The surface this binder covers, on a bacterial peroxiredoxin, is a patchwork of loops and short stretches of helix. It offers a tryptophan, two phenylalanines and several leucines, with serines and charged residues scattered among them.

Here is the target: MTTFLKVGDKAPDFSLSATGDTTVRLYDALKQGPVLLLFYPLDWSPVCTKELCGINDGFREFKNLGIQVLGISVDSVFSHGAFAEKHGISFPLLSDFNREVCTLYGVKHEEILGLKGIAKRSVFIIDTSGFLRFVWVSDDPSVMPDMDEIKRQIKALR

And here is the starting design, a minibinder of 93 residues: GIDALEFFDENYDLSDFSERDRAHLYEILVKMAVLLRLYGKTDPEEAYEYVRDIMLSSLRGFAASLGFSPEEEKKMLAAAEKFLEAVYKEEFG

Predicted complex (target, then binder):
């Protein structure tokens, strides 16, 4: 039975290793402002590359709107490090290597592309009190999120 | 298809790797096979070069985290290149 998080739910807490030899805990990050969690299937794939680079291109706008972006996939921090360096990704990429966080958030593919337990492409916007304000999850790894809708939702956080 | 991890293990000594470090190495290698399939449909040779660069860059970061000497890193990268060549031949040969 799959548990789906929805708007108004409390976001589950977690801590993950991230790019820059750091550890990020969600609820510590929330003390600094609201968070956009971007789950994605796989570093380096064409769709994921386009998605992350697109968010990175708008990163100044997100920062000006006061939201922190955290990318999450099951790839190792070594893959994340190489990927961020190659594409100039400015926001942290978190490694859910053990599939714990994608399981908690109900966004785990059972098996796809010959890999078990990789993350579904999804967006969660979380306010400073830990409540979900926007949820988008795709079962189709080729479907990109609507960036204009995400920006509207961030602006609505006020 | 080819059991890529058995192939790699036959060509590289993992006996001193922790379970965690072995899992990280295997995840890097297995992902390369996935990326070859994703990029290789239109131009397998171009895909091979791109995926090889990704693999080597990831493995250099991994080797650095383990404190590898230049010679230890070189051996691991060479074994990984043989692994990728074997995967390429199975997928596109």
């Amino acid at each position: 039975m799959t548990t789906f998080l929805k708007v108004g739910d409390k976001a589950p807490d977690f801590s993950l290793s991230a790019t820059g030899d750091t550890t990020v805990r969600l609820y510590d990050a929330l003390k600094q402002g609201p968070v956009l969690l971007l789950f994605y299937p796989l570093d380096w794939s064409p769709v994921c590359t386009k998605e992350l680079c697109g968010i990175n291109d708008g990163f100044r706008e997100f920062k000006n709107l006061g939201i922190q972006v955290l990318g999450i996939s099951v790839d190792s921090v070594f893959s994340h490090g190489a990927f961020a360096e190659k594409h100039g990704i400015s926001f942290p990429l978190l490694s859910d290597f053990n599939r714990e966080v994608c399981t908690l958030y109900g966004v785990k593919h059972e098996e796809i592309l010959g890999l078990k337990g990789i993350a579904k492409r999804s967006v969660f916007i979380i306010d400073t009190s830990g409540f979900l304000r926007f949820v988008w999850v795709s079962d189709d790894p080729s479907v990109m999120p609507d960036m204009d809708e995400i920006k509207r939702q961030i602006k609505a956080l006020r | 298809g080819i059991d890529a991890l058995e192939f790699f293990d036959e060509n590289y000594d993992l006996s001193d790797f922790s379970e965690r470090d072995r899992a990280h190495l295997y995840e890097i290698l297995v992902k390369m096979a996935v990326l070859l399939r994703l990029y290789g449909k239109t131009d397998p040779e171009e895909a091979y070069e791109y995926v090889r660069d990704i693999m080597l860059s990831s493995l250099r970061g991994f080797a650095a985290s383990l404190g590898f000497s230049p010679e230890e890193e070189k051996k691991m990268l060479a074994a990984a290149e043989k692994f990728l060549e074997a995967v390429y031949k199975e997928e596109f040969g």

Every structure and binding outcome we discuss is a computed prediction, with no experimental measurement behind it.

At the outset, the binder's second helix runs past target F97, D75 and L115 to the loop around W44, while its third helix lies against target W44 and F78. Each new design is made from the best one so far, which we call the reference, and is compared with it.

We begin in the third helix, where the verdict on G61→R is greatly improved predicted binding. Glycine has no side chain and only grazes target F78. Arginine lies along target F78, G81 and A82, donates a hydrogen bond to the backbone of G81, and forms a salt bridge with E85. The gain plausibly comes from a long side chain covering unused surface and bringing a polar tip to polar partners. This design becomes the reference.

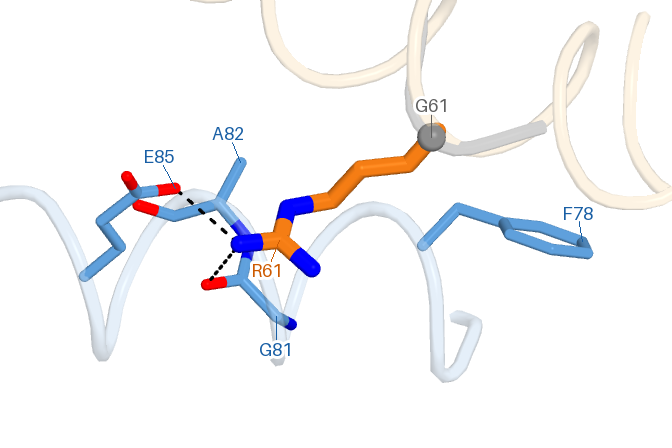
G61→R beside target F78, G81, A82 and E85, with the old residue in gray, the new side chain in orange and the target's residues in blue. Throughout, dashed lines are the polar contacts of just the one model drawn; the text follows the consensus of the predictions, so the two can differ.

Next door, the complex bearing F62→L is likely no tighter or looser than the reference. Both side chains rest against target F78, which suggests that an aliphatic group can supply this hydrophobic contact as well as a ring can. We keep F62.

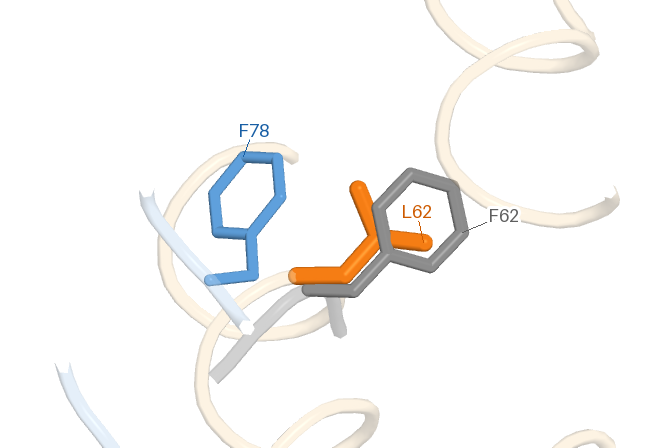
F62→L beside target F78.

Now we examine H24→Q, in the second helix. Predicted binding is diminished by it. Glutamine touches target F78 and F97 just as histidine does, so the contact partners alone don't explain the loss. Perhaps a flat ring fits against these aromatic residues better than a flexible amide. H24 stays.

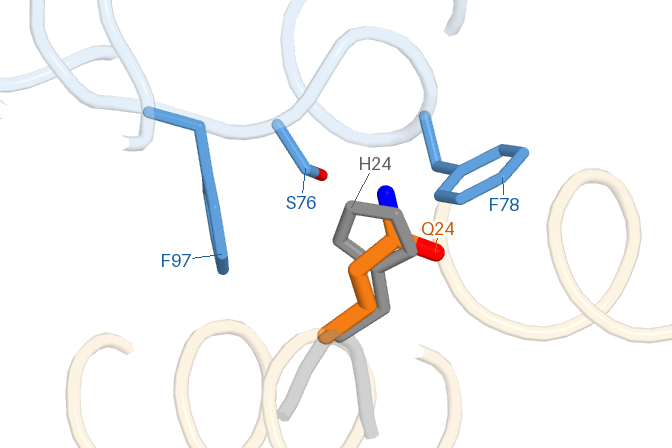
H24→Q with target S76, F78 and F97.

Here's what R61→Y/F62→Y does to this binder: it leaves predicted affinity about the same. Y61 covers target F78, G81 and A82, preserves the hydrogen bond to the G81 backbone, and trades the salt bridge to E85 for a hydrogen bond. Y62 keeps the contact with target F78. Reach and hydrogen bonding may therefore matter more than charge at position 61, although the two edits could be offsetting each other. Neither is carried forward.

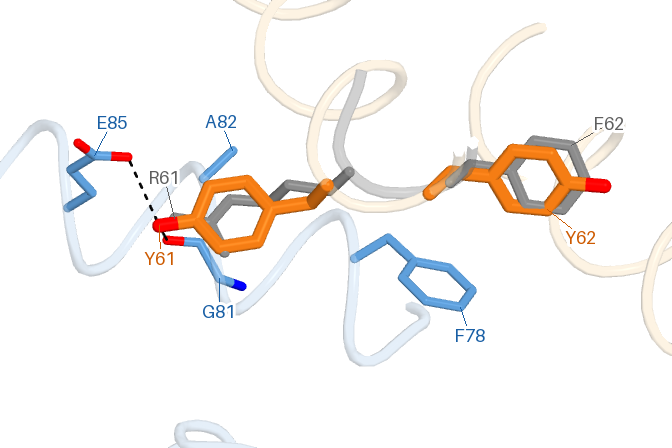
R61→Y/F62→Y with target F78, G81, A82 and E85.

Now V30→R/I54→A against this target: strongly favorable, by prediction. In the second helix, V30 only brushes target L115, and the arginine replacing it finds no lasting partner. In the third, alanine still meets target W44, with much less bulk than isoleucine.

Contacts also shift elsewhere. Binder K31 settles against target D75, and binder L35 picks up target S45. Binder L38 leaves target S45 and P46 for L113, while binder Y39 loses its hydrogen bond to the backbone of target W44. One reading is that a smaller residue at 54 lets the helices seat differently around the tryptophan, but this design cannot divide the credit between its edits. Both enter the reference.

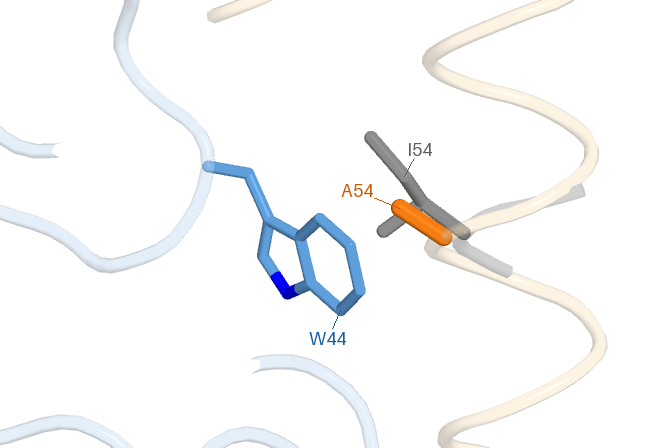
I54→A beside target W44.

For S58→N/F62→Y, the direction of predicted binding is sharply downward. S58, in the third helix, lightly touches target W44, F78, S79 and A82, whereas asparagine presses against S79. Position 62 stays on target F78. Since Y62 was tolerated in an earlier pairing, suspicion falls on the asparagine, whose larger polar group may fit poorly in this confined spot, though it is not tested alone. We discard both edits.

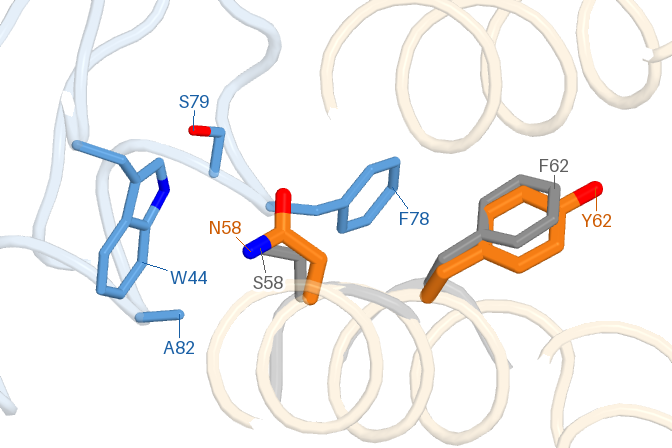
S58→N/F62→Y with target W44, F78, S79 and A82.

The verdict on S57→D is essentially unchanged predicted binding. This third-helix serine skims target W44 and A82, and aspartate retains only a faint contact with A82. The position seems too peripheral for the new charge to matter much, and the reference stands.

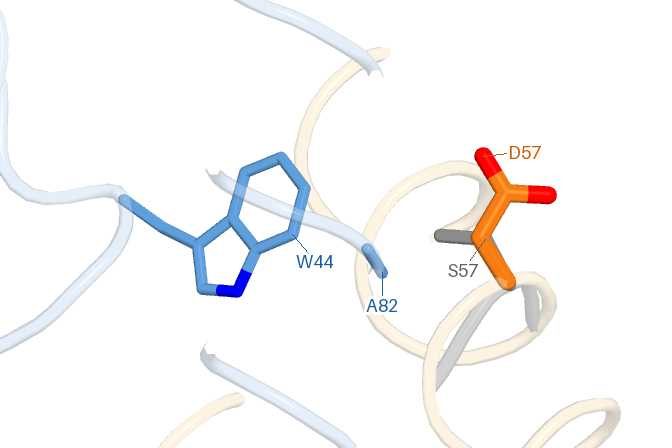
S57→D with target W44 and A82.

With H24→Y, the modelled complex is about as tight as the reference. Tyrosine keeps histidine's contacts with target F78 and F97 and also reaches S76, to no evident benefit. Set beside the glutamine result, this supports the idea that position 24 prefers a ring, with either of these serving. We stay with histidine.

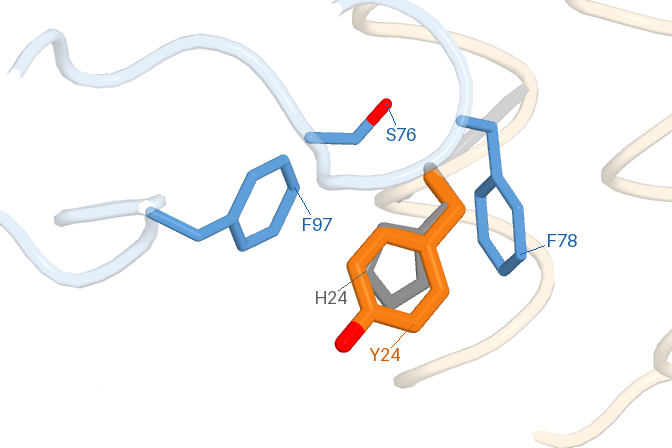
H24→Y with target S76, F78 and F97.

Next we examine A54→L. Computed binding is weakened by it. Leucine still contacts target W44, but several of the earlier shifts reverse. Binder L38 returns from target L113 to P46, binder Y39 regains its hydrogen bond to the W44 backbone, and binder K31 no longer lies snugly against target D75. Binder R30 also meets target L115.

This time position 54 changes alone, so we have better grounds to infer that bulk here pushes the binder into a less favorable seating. Notice that recovering a hydrogen bond need not improve a design. A54 stays.

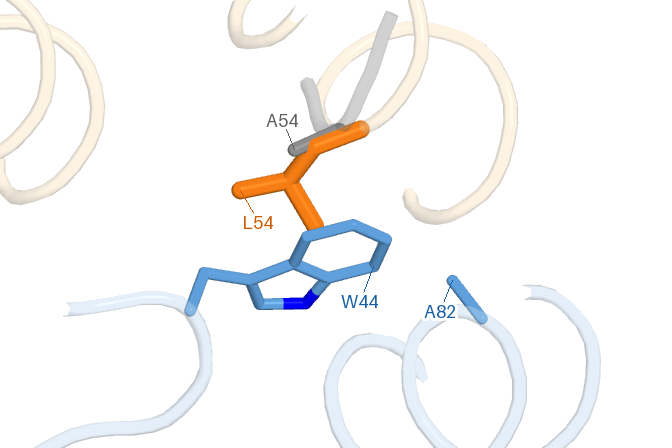
A54→L with target W44 and A82.

Here's what L35→W does: it keeps expected affinity roughly where it was. Leucine, in the second helix, touches target W44 and S45. Tryptophan adds L42, L113 and a hydrogen bond to the backbone of D43, and binder M32 now meets target W44. However, binder K31 loses target L42, and binder L38 loses target L113. The large ring appears to take over surface its neighbors already covered, which could explain the lack of net gain. We keep L35.

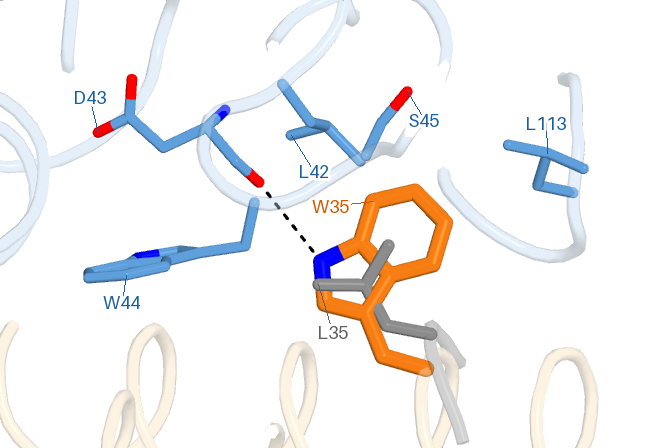
L35→W with target L42, D43, W44, S45 and L113.

D53→P against this target: no appreciable predicted effect. The aspartate's salt bridge to target K86 disappears, proline makes no persistent contact, and binder M32 comes against target W44. Exposed salt bridges often contribute little, and that may be so here. Proline also tends to disturb a helix, yet no net penalty shows at this third-helix position. D53 is retained.

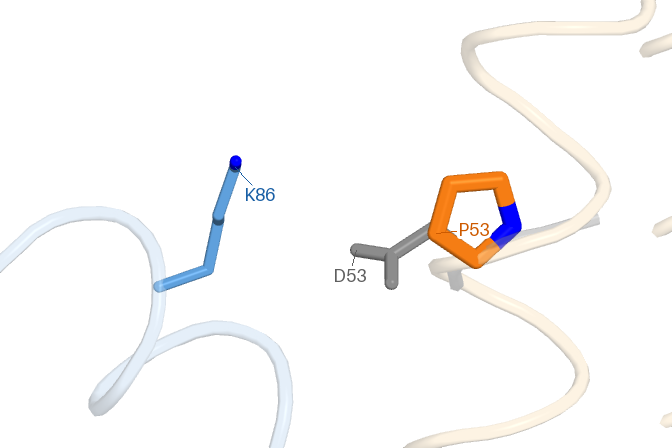
D53→P with target K86.

To sum up Y39→F/S58→T, predicted binding moves in neither direction. Phenylalanine lies against target S45 and P46 as tyrosine does, so the hydroxyl looks dispensable in this seating. Threonine makes firmer contact than serine with target F78 and S79, while binder K31 gains target L115 and loses its hydrogen bond to S79. Position 58 apparently has room for an extra methyl group, at least in this pairing. The reference is unchanged.

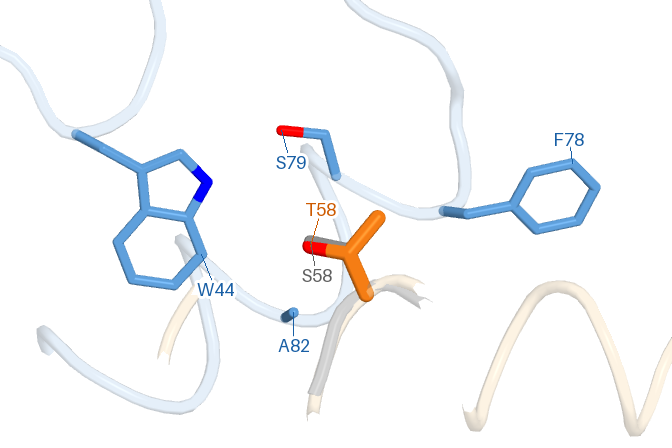
S58→T with target W44, F78, S79 and A82.

The verdict on M32→F/F62→L is no real change in computed binding. In the second helix, phenylalanine turns methionine's glancing touch on target W44 into a full contact, and leucine at 62 again rests on target F78. Because F62→L was neutral by itself earlier, the added ring at 32 probably brings little. Neither edit is kept.

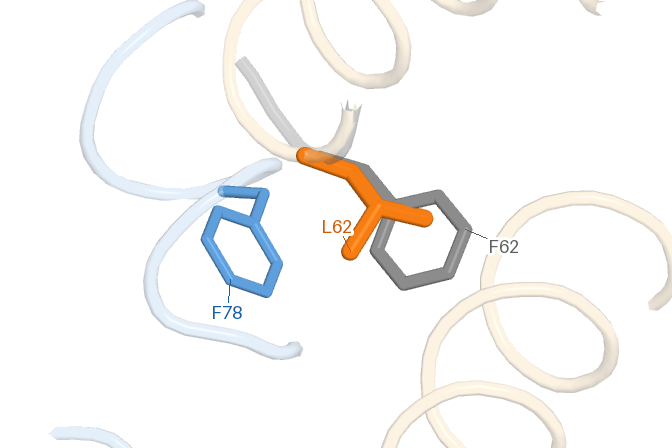
F62→L next to target F78.

The complex bearing L35→M/A54→S is predicted to be looser than the reference. Methionine keeps target S45 but gives up W44 for L42, while serine remains against W44. Binder R30 and M32 gain contacts with target L115 and W44, respectively. The cost could come from taking leucine away from the tryptophan, from putting a hydroxyl against its largely nonpolar ring, or from both. We retain L35 and A54.

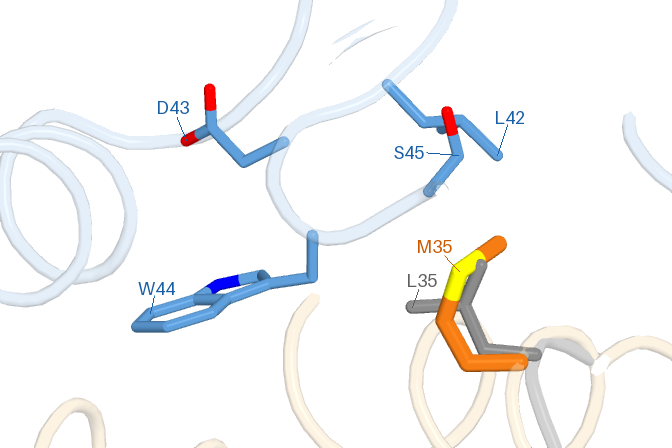
L35→M with target L42, D43, W44 and S45.

Now consider E27→D, in the second helix. Predicted binding is enhanced by it. Both acids touch target F97, and the salt bridge that E27 made to target R99 in the starting design is already absent from the reference. The shorter aspartate sits near target D75, a pairing of like charges we would normally count against it.

Elsewhere, binder K31 gains target L115 and loses its hydrogen bond to S79, and binder M32 gains target W44. We have seen those same shifts in designs that did not improve, so the contacts leave this gain unexplained. D27 joins the reference.

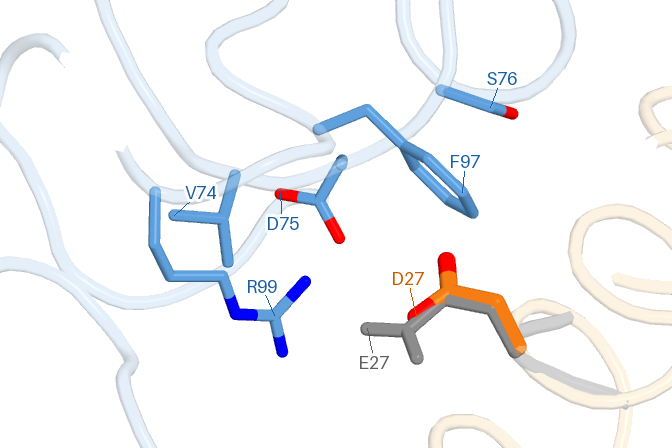
E27→D with target V74, D75, S76, F97 and R99.

Here's what V34→I does: it holds predicted affinity about level. Either branched side chain reaches from the second helix to target L115, and the extra carbon finds no new partner. Valine seems sufficient, and it stays.

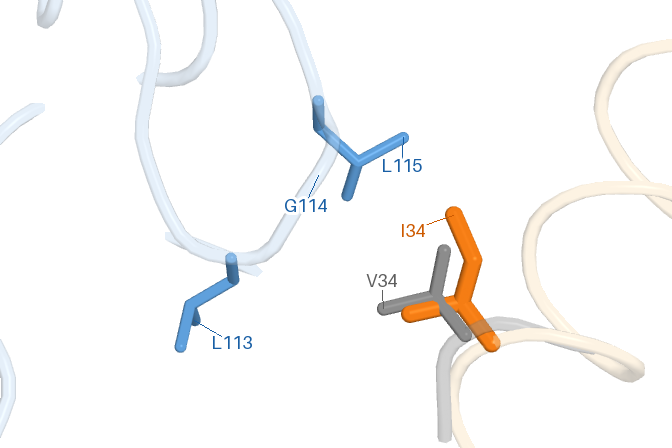
V34→I with target L113, G114 and L115.

F62→W against this target: a neutral prediction. Tryptophan contacts target F78 just as phenylalanine does. With leucine also tolerated, this position appears fairly indifferent to the size of its hydrophobic group. We keep F62.

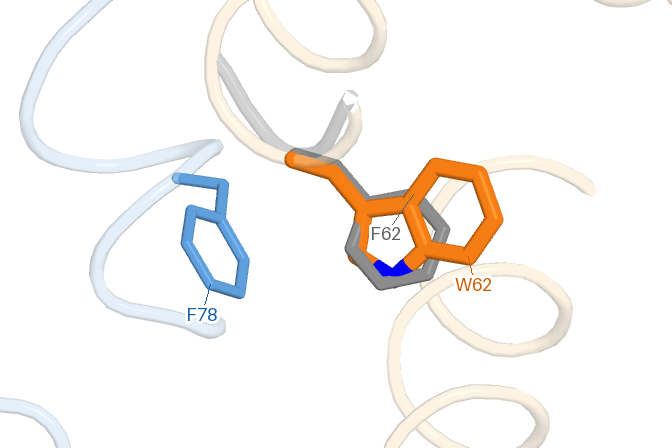
F62→W beside target F78.

The best design overall carries E27→D/V30→R/I54→A/G61→R. It is predicted to bind far better than the starting design, and its interface is modelled with confidence.

Here is its sequence: GIDALEFFDENYDLSDFSERDRAHLYDILRKMAVLLRLYGKTDPEEAYEYVRDAMLSSLRRFAASLGFSPEEEKKMLAAAEKFLEAVYKEEFG

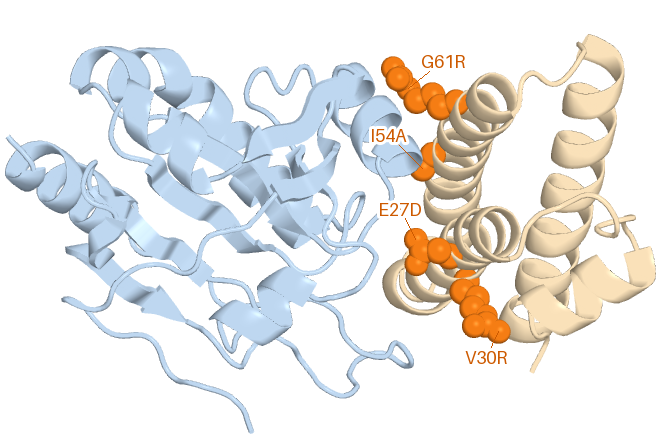
The whole final complex, with the target in pale blue, the binder in pale orange and the side chains that differ from the start as orange spheres.

So what does this target want from a binder? Along its helix from F78 to E85, the predictions favor a long side chain at binder position 61 that both covers surface and donates hydrogen bonds. Arginine there gives the clearest gain from a single edit, and tyrosine appears able to substitute. Against target W44, they favor a small nonpolar residue, alanine, at binder position 54, surrounded by M32, L35 and Y50, the last of which also hydrogen-bonds to target H87.

Near target F78 and F97, the predictions favor a ring at binder position 24 and accept leucine, phenylalanine or tryptophan at 62. They prefer aspartate to glutamate at 27, for reasons that remain unclear. The modelled interface also includes binder K31 in a salt bridge with target D75, binder V34 and L38 on target L115 and L113, and binder Y39 on target S45 and P46. Binder R30 comes along without any separate evidence of benefit.

The things to avoid, on these predictions, are glutamine at 24, bulk at 54, methionine at 35 paired with serine at 54, and probably asparagine at 58, where serine or threonine is the safer choice. Enlarging hydrophobic residues that already meet the target brings no predicted gain in these designs. What the predictions favor is reaching uncovered surface near target G81 and E85 while leaving room for target W44.